Scientist: How does an antibody grip helices where exposed leucines sit among charged side chains, many of them acidic? The target is a DUF29 family protein from Cyanophyceae.

Target: MSWVSILLNYGNTRILLLHLIKQQAENRTTRSWEVSIRNSVREIQRENKRRQAGGYYLAPEELLEILAEAYLNAIDEASLEVEEGRYEAQELEKLVNQEKIINRALTLILPGESS

Starting Fv: VH: QVQLQQSDAELVKPGASVKISCKASGYTTTRSLVHWVKQKPEQGLEWIGYINPRRGVTKYNEKFKGKATLTADKSSSTAYMQLNSLTSEDSAVYFCKMEFHLYWGQGTTLTVSS VL: DIVMTQSQKFMSTSLGNRVSVTCKASQNIDGDLAWFQQKPGQSPKTLIYSASFRASGVPDRFTGSGSGTDFTLTINNVQSEDLAEYFCQQSEQTKRTFGGGTKLEIK

Predicted structure:
Amino acid sequence: MSWVSILLNYGNTRILLLHLIKQQAENRTTRSWEVSIRNSVREIQRENKRRQAGGYYLAPEELLEILAEAYLNAIDEASLEVEEGRYEAQELEKLVNQEKIINRALTLILPGESS
Amino acid sequence: QVQLQQSDAELVKPGASVKISCKASGYTTTRSLVHWVKQKPEQGLEWIGYINPRRGVTKYNEKFKGKATLTADKSSSTAYMQLNSLTSEDSAVYFCKMEFHLYWGQGTTLTVSS
Amino acid sequence: DIVMTQSQKFMSTSLGNRVSVTCKASQNIDGDLAWFQQKPGQSPKTLIYSASFRASGVPDRFTGSGSGTDFTLTINNVQSEDLAEYFCQQSEQTKRTFGGGTKLEIK
């Protein structure tokens, strides 16, 4: 099983993005959302970390591609939850900034990779 | 990885329309936004808008609403920008880029000349 | 609109030197900033995204720093191939805006 498949199959990238989308769309946070974010980040980091060689399995660019792929599923799920399903996925997509959300996710996953 | 190939340079008369293409090849994902950017010589870069090729969702810089129309054909991994009612102010190089993609398209030079 | 200001339009340096290209945002953009390099006659190429992540294939001598409103692209050990124009861009808002550019010349 590829490392890409592992990250996608366990859904941690989707769960992370779901909560970041909710935070931006509703301009708020909850303790439950913060726990979900921390747990998702921890699991992504664990799966991406090279145990014997050190470093990470995925370059930041490869991780960005995975996040972008997961984002569409996350926006679909978020549209069911943001303001109790007020928005269709296409409407929610216009209301949030994908690049900002994915940049935030990357910074959470790879805090030591920033120059 | 993904390479972006834009259509050839255009020389057109005022009042005409053009349609510029941007074809993605290599690893292709329809989930990335395709952005369009205008560059005039010795001037800065201007963001025109984006399209989500999967859903057709678009956002435009207000300056380019009515001037530019963004479309995509996900089956061919090609995005398009149509520019209408051309004037000399539309003469520029136009780039496509995918969100988070390292390389931009090679640019399409548009010259509007009477 | 978020205005991105690159106060230096031109900079001159010598091979091996360090230069810093600055970019100031008119409001807080957190880390939602990218740096691009455009060599004469070429399309832009991404150097830095998210303020400080170096793009793949970009030499280590390029570093991005800053957050909030003040951002810097630092080029250490300047090489002849670094002759280019450098632009910043914010993605904090859906409407992206660019700095006016800084042309780097090598004496």

Colleague: It has to cover greasy surface while giving polar groups partners. All structures and binding effects here are predicted rather than measured. Numbering is sequential along each chain; binder residues carry VH or VL, and the rest are the target's.

Scientist: What does VL S56G do, in CDR-L2?

Colleague: The serine lies against E61 and hydrogen-bonds to it through the backbone. Predicted binding is essentially unchanged. Glycine only grazes E61, so that contact seems to matter little. The starting design remains the running best.

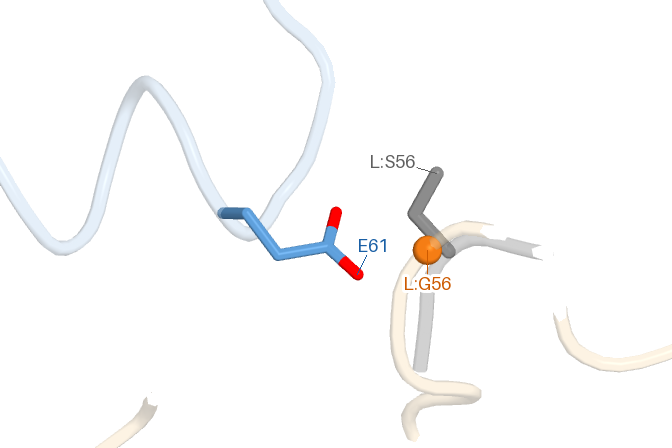
VL S56G beside E61, with the old side chain gray, the new one orange and target residues blue, as in every close-up. Only one of the repeated predictions is pictured each time, with dashes for its possible hydrogen bonds; the discussion ignores those that don't recur across predictions.

Scientist: And VL F53E, in the same loop?

Colleague: The phenylalanine rests on L106, L110, E113 and S114. Predicted affinity decreases. Glutamate finds no lasting contact, and a charge probably makes a poor cover for leucines.

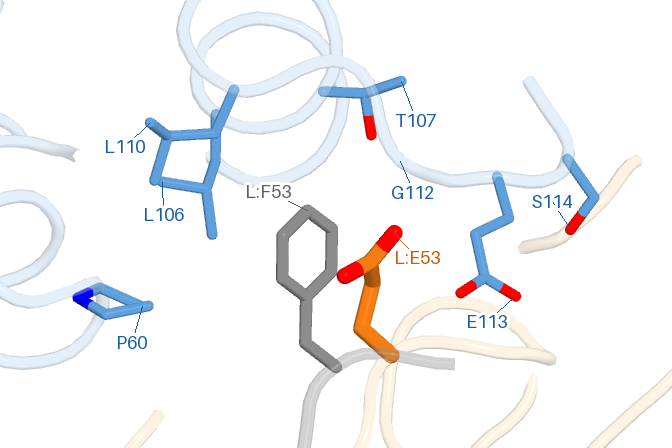
VL F53E near L106, L110, E113 and S114.

Scientist: What about VH V57R, in CDR-H2?

Colleague: Valine nestles against Q90, E93 and K94. The mutant is expected to be a much weaker binder. Arginine cannot be placed reliably, so crowding is only a guess.

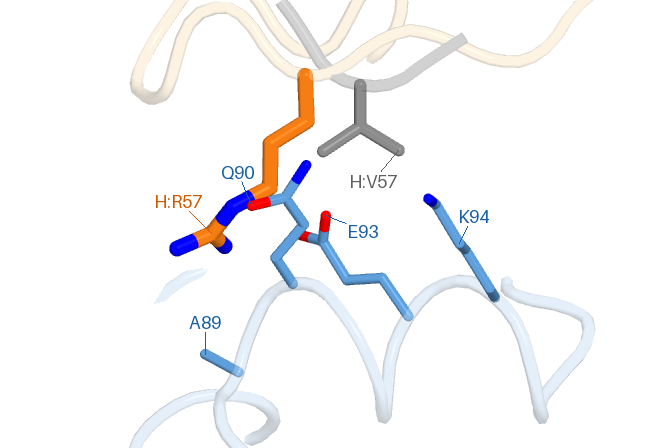
VH V57R near Q90, E93 and K94.

Scientist: VH L102K, in CDR-H3?

Colleague: Leucine just brushes E61. Predicted affinity holds about level. Lysine also only brushes it, apparently gaining little from the opposite charge. We keep the starting design.

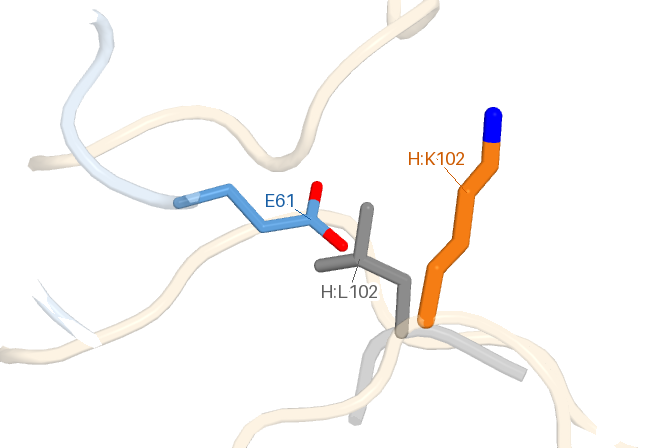
VH L102K beside E61.

Scientist: How do VL S52R and VL S91G fare together?

Colleague: VL S52 touches S114. VL S91, in CDR-L3, hydrogen-bonds to E99 and, through its backbone, to N97. The pair is predicted to stabilize the complex and becomes the running best. Arginine hydrogen-bonds to the L110 backbone. Glycine keeps the N97 bond, while E99 now touches VH L33 and hydrogen-bonds to VH H35. Removing the serine may let E99 settle there, but neither mutation can be credited alone.

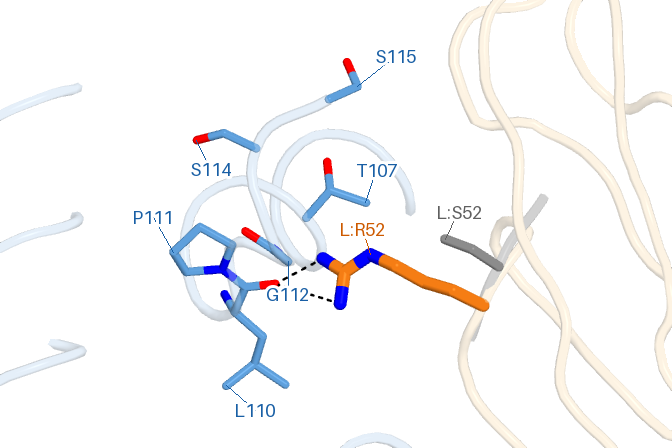
VL S52R near L110, P111 and S114.

Scientist: On that background, VH L102Y with VL F53Q?

Colleague: Here the leucine touches E61, and the phenylalanine covers P60, L106 and L110. This pair comes out far behind in the prediction. Tyrosine reaches L64, but glutamine leaves the hydrophobic patch, and E99 loses VH L33 and VH H35. Uncovering the patch plausibly contributes, though the two effects are entangled.

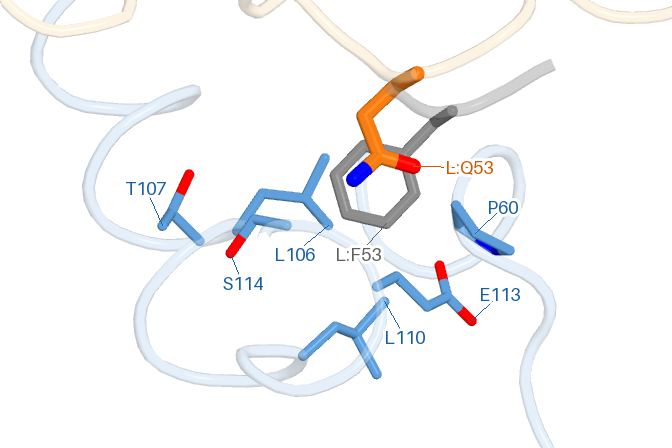
VL F53Q near P60, L106, L110 and S114.

Scientist: What happens with VH F100R, in CDR-H3?

Colleague: The ring sits against L64 and E99. Predicted binding is sharply reduced. Arginine touches A68 instead, forms no salt bridge, and E99 again loses those two VH partners. This spot seems to need nonpolar bulk despite the neighboring acid.

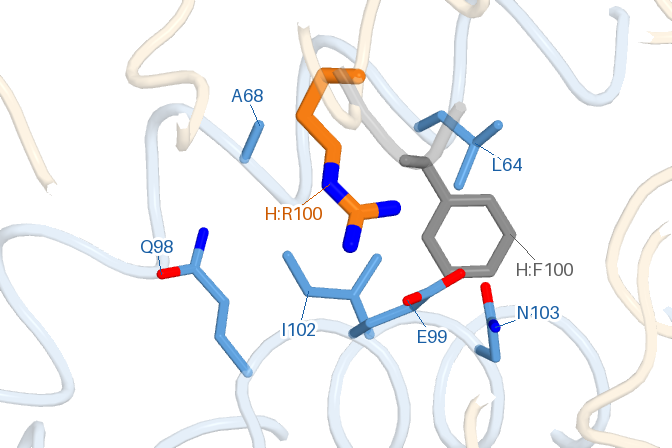
VH F100R near L64, A68 and E99.

Scientist: Take VH R54H with VL S56K.

Colleague: The CDR-H2 arginine lies on L72, hydrogen-bonds to its backbone and pairs with D76; the serine's backbone bonds to E61. The prediction is about even, so the running best stays. Histidine keeps only the L72 packing, and lysine keeps the backbone bond. The D76 bridge may be dispensable, unless the mutations offset each other.

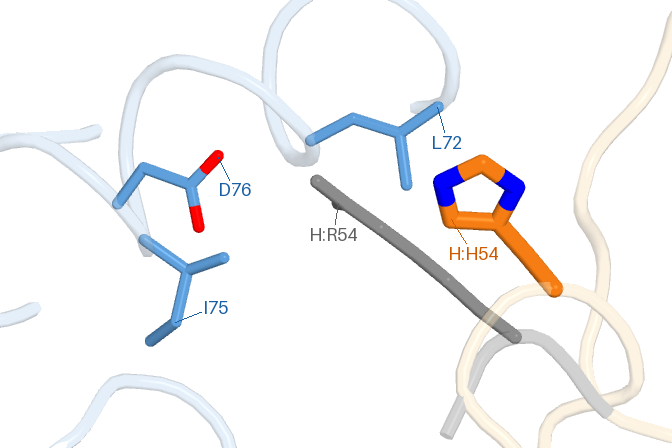
VH R54H near L72, I75 and D76.

Scientist: And VH Y27R with VL F53V?

Colleague: The CDR-H1 tyrosine skims E65, while the phenylalanine covers its patch. Together they are predicted to destabilize the complex. Arginine finds no stable partner, valine reaches P60 and L110 but misses L106, and VL R52 loses its L110 bond. Valine may be too small, though the arginine could share the blame.

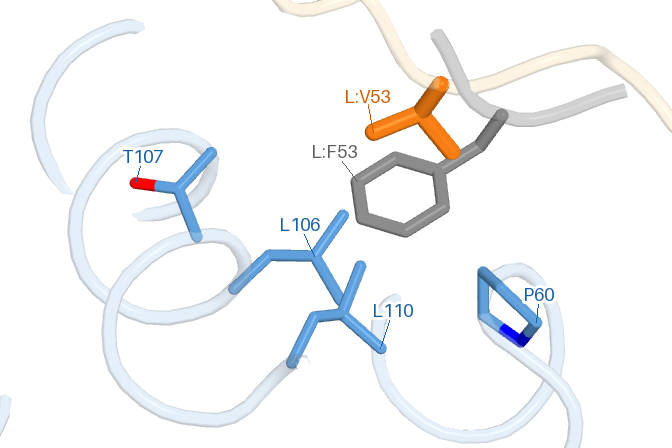
VL F53V near P60, L106 and L110.

Scientist: What does VH E99Q do, in CDR-H3?

Colleague: This binder glutamate sits close to the target's E65, acid facing acid. Predicted affinity increases, making this the running best. Glutamine makes no persistent contact, so the gain probably comes from removing repulsion while keeping a similar shape.

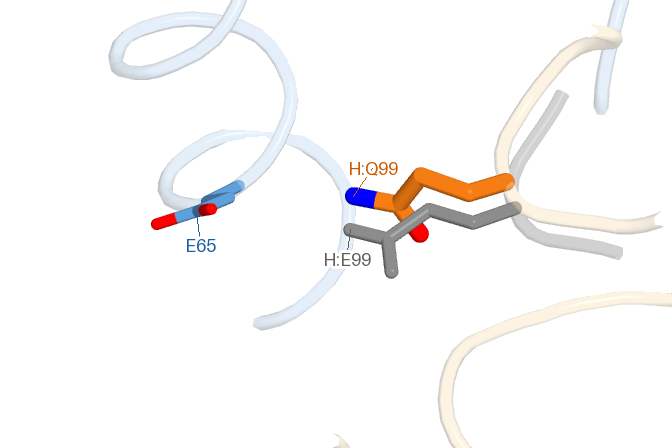
VH E99Q near E65.

Scientist: From there, VL E92D, in CDR-L3?

Colleague: Glutamate lies along K100, salt-bridges to it, and bonds to N97 through its backbone. Predicted binding is about the same, so glutamate stays. Aspartate keeps both polar links, and VL D30 and VL D32 also pair with K100. Either acid length seems to serve.

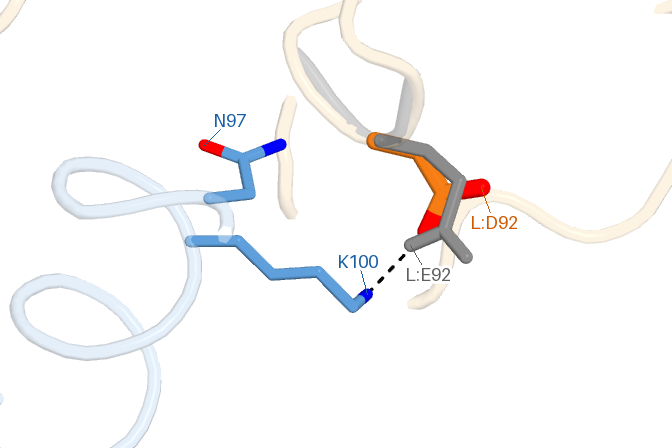
VL E92D near N97 and K100.

Scientist: How about VH R55K, in CDR-H2?

Colleague: Arginine bridges both D76 and E93 and touches Q90. The lysine version comes out behind in the prediction. It holds only D76, and VH R54 loses its bonds to L72 and D76. Arginine's broad guanidinium group probably spans two acids as a single amine cannot.

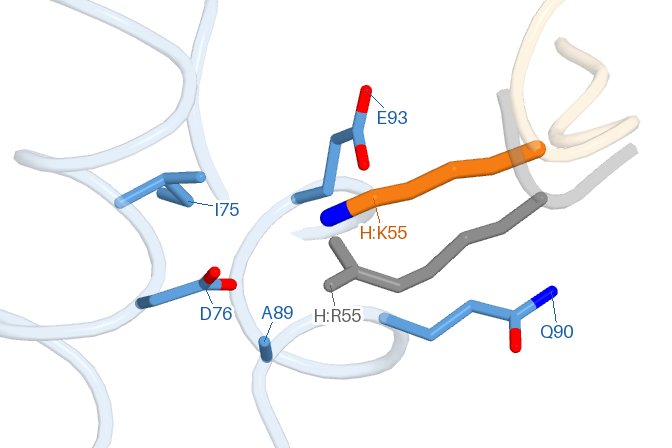
VH R55K near D76, Q90 and E93.

Scientist: And VH R55K combined with VL D32N?

Colleague: The arginine holds those two acids, and the CDR-L1 aspartate rests on K100. Predicted affinity decreases relative to the running best. Asparagine keeps K100 and adds a hydrogen bond to N103, but lysine again misses E93, and E99 loses VH L33 and VH H35. The added bond evidently fails to compensate.

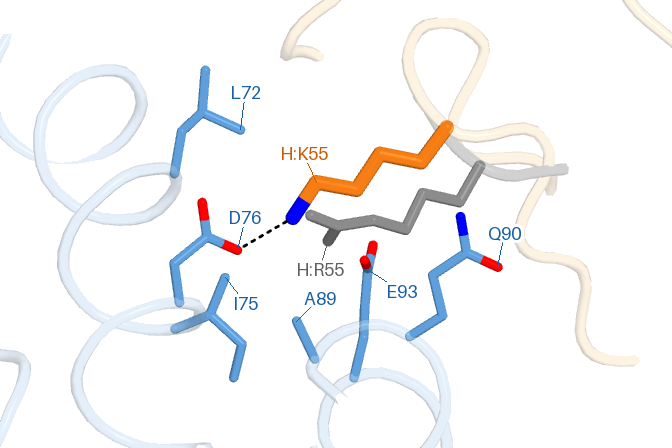
VH R55K, from the paired mutation, near L72, D76 and E93.

Scientist: What of VH T30A with VL A55Y?

Colleague: The CDR-H1 threonine hardly reaches L72, and the CDR-L2 alanine hardly reaches E61. A weaker binder is expected. Both replacements remain just as marginal, so the contacts don't explain the drop.

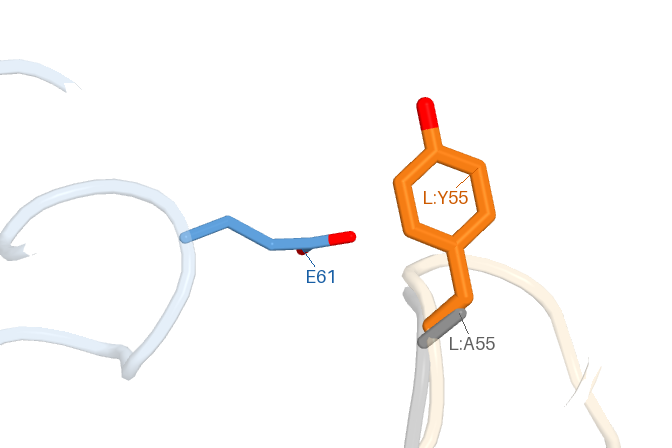
VL A55Y beside E61.

Scientist: And VH L102Y by itself?

Colleague: Leucine now only grazes E61. Predicted binding is reduced. Tyrosine has no sustained contact, and VH F100 slips off I102. Since lysine was tolerated, the bulky ring may disturb the loop. It could also account for part of the earlier loss alongside VL F53Q.

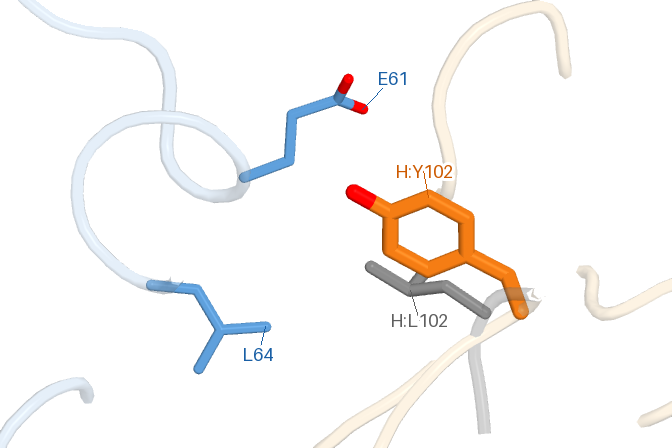
VH L102Y near E61 and L64.

Scientist: Which design leads overall?

Colleague: The one carrying VL S52R, VL S91G and VH E99Q. Its modelled interface is confident, and it is expected to be a much stronger binder than the start.

Its sequence: VH: QVQLQQSDAELVKPGASVKISCKASGYTTTRSLVHWVKQKPEQGLEWIGYINPRRGVTKYNEKFKGKATLTADKSSSTAYMQLNSLTSEDSAVYFCKMQFHLYWGQGTTLTVSS VL: DIVMTQSQKFMSTSLGNRVSVTCKASQNIDGDLAWFQQKPGQSPKTLIYSARFRASGVPDRFTGSGSGTDFTLTINNVQSEDLAEYFCQQGEQTKRTFGGGTKLEIK

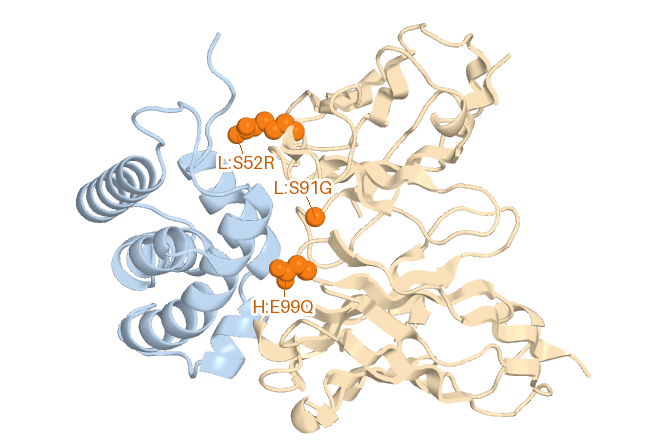
The whole final complex, target pale blue and binder pale orange, with side chains that differ from the start as orange spheres.

Scientist: So what does this target want?

Colleague: The predictions favor aromatic cover in two places: VL F53 over P60, L106 and L110, and VH F100 against L64, A68, E99 and I102. They favor arginine at VH 55 spanning D76 and E93, compact valine at VH 57, and neutral glutamine at VH 99 near E65. VL R52 reaching the L110 backbone and glycine at VL 91 are favored as a pair, with the target's E99 held by VH H35 and VL R96. Either acid suits VL 92 beside K100, and VL 56 appears tolerant.

They disfavor charge in place of either phenylalanine, an acid facing E65, lysine at VH 55, arginine at VH 57 and tyrosine at VH 102. A nearby target acid is not reason enough to add a positive charge.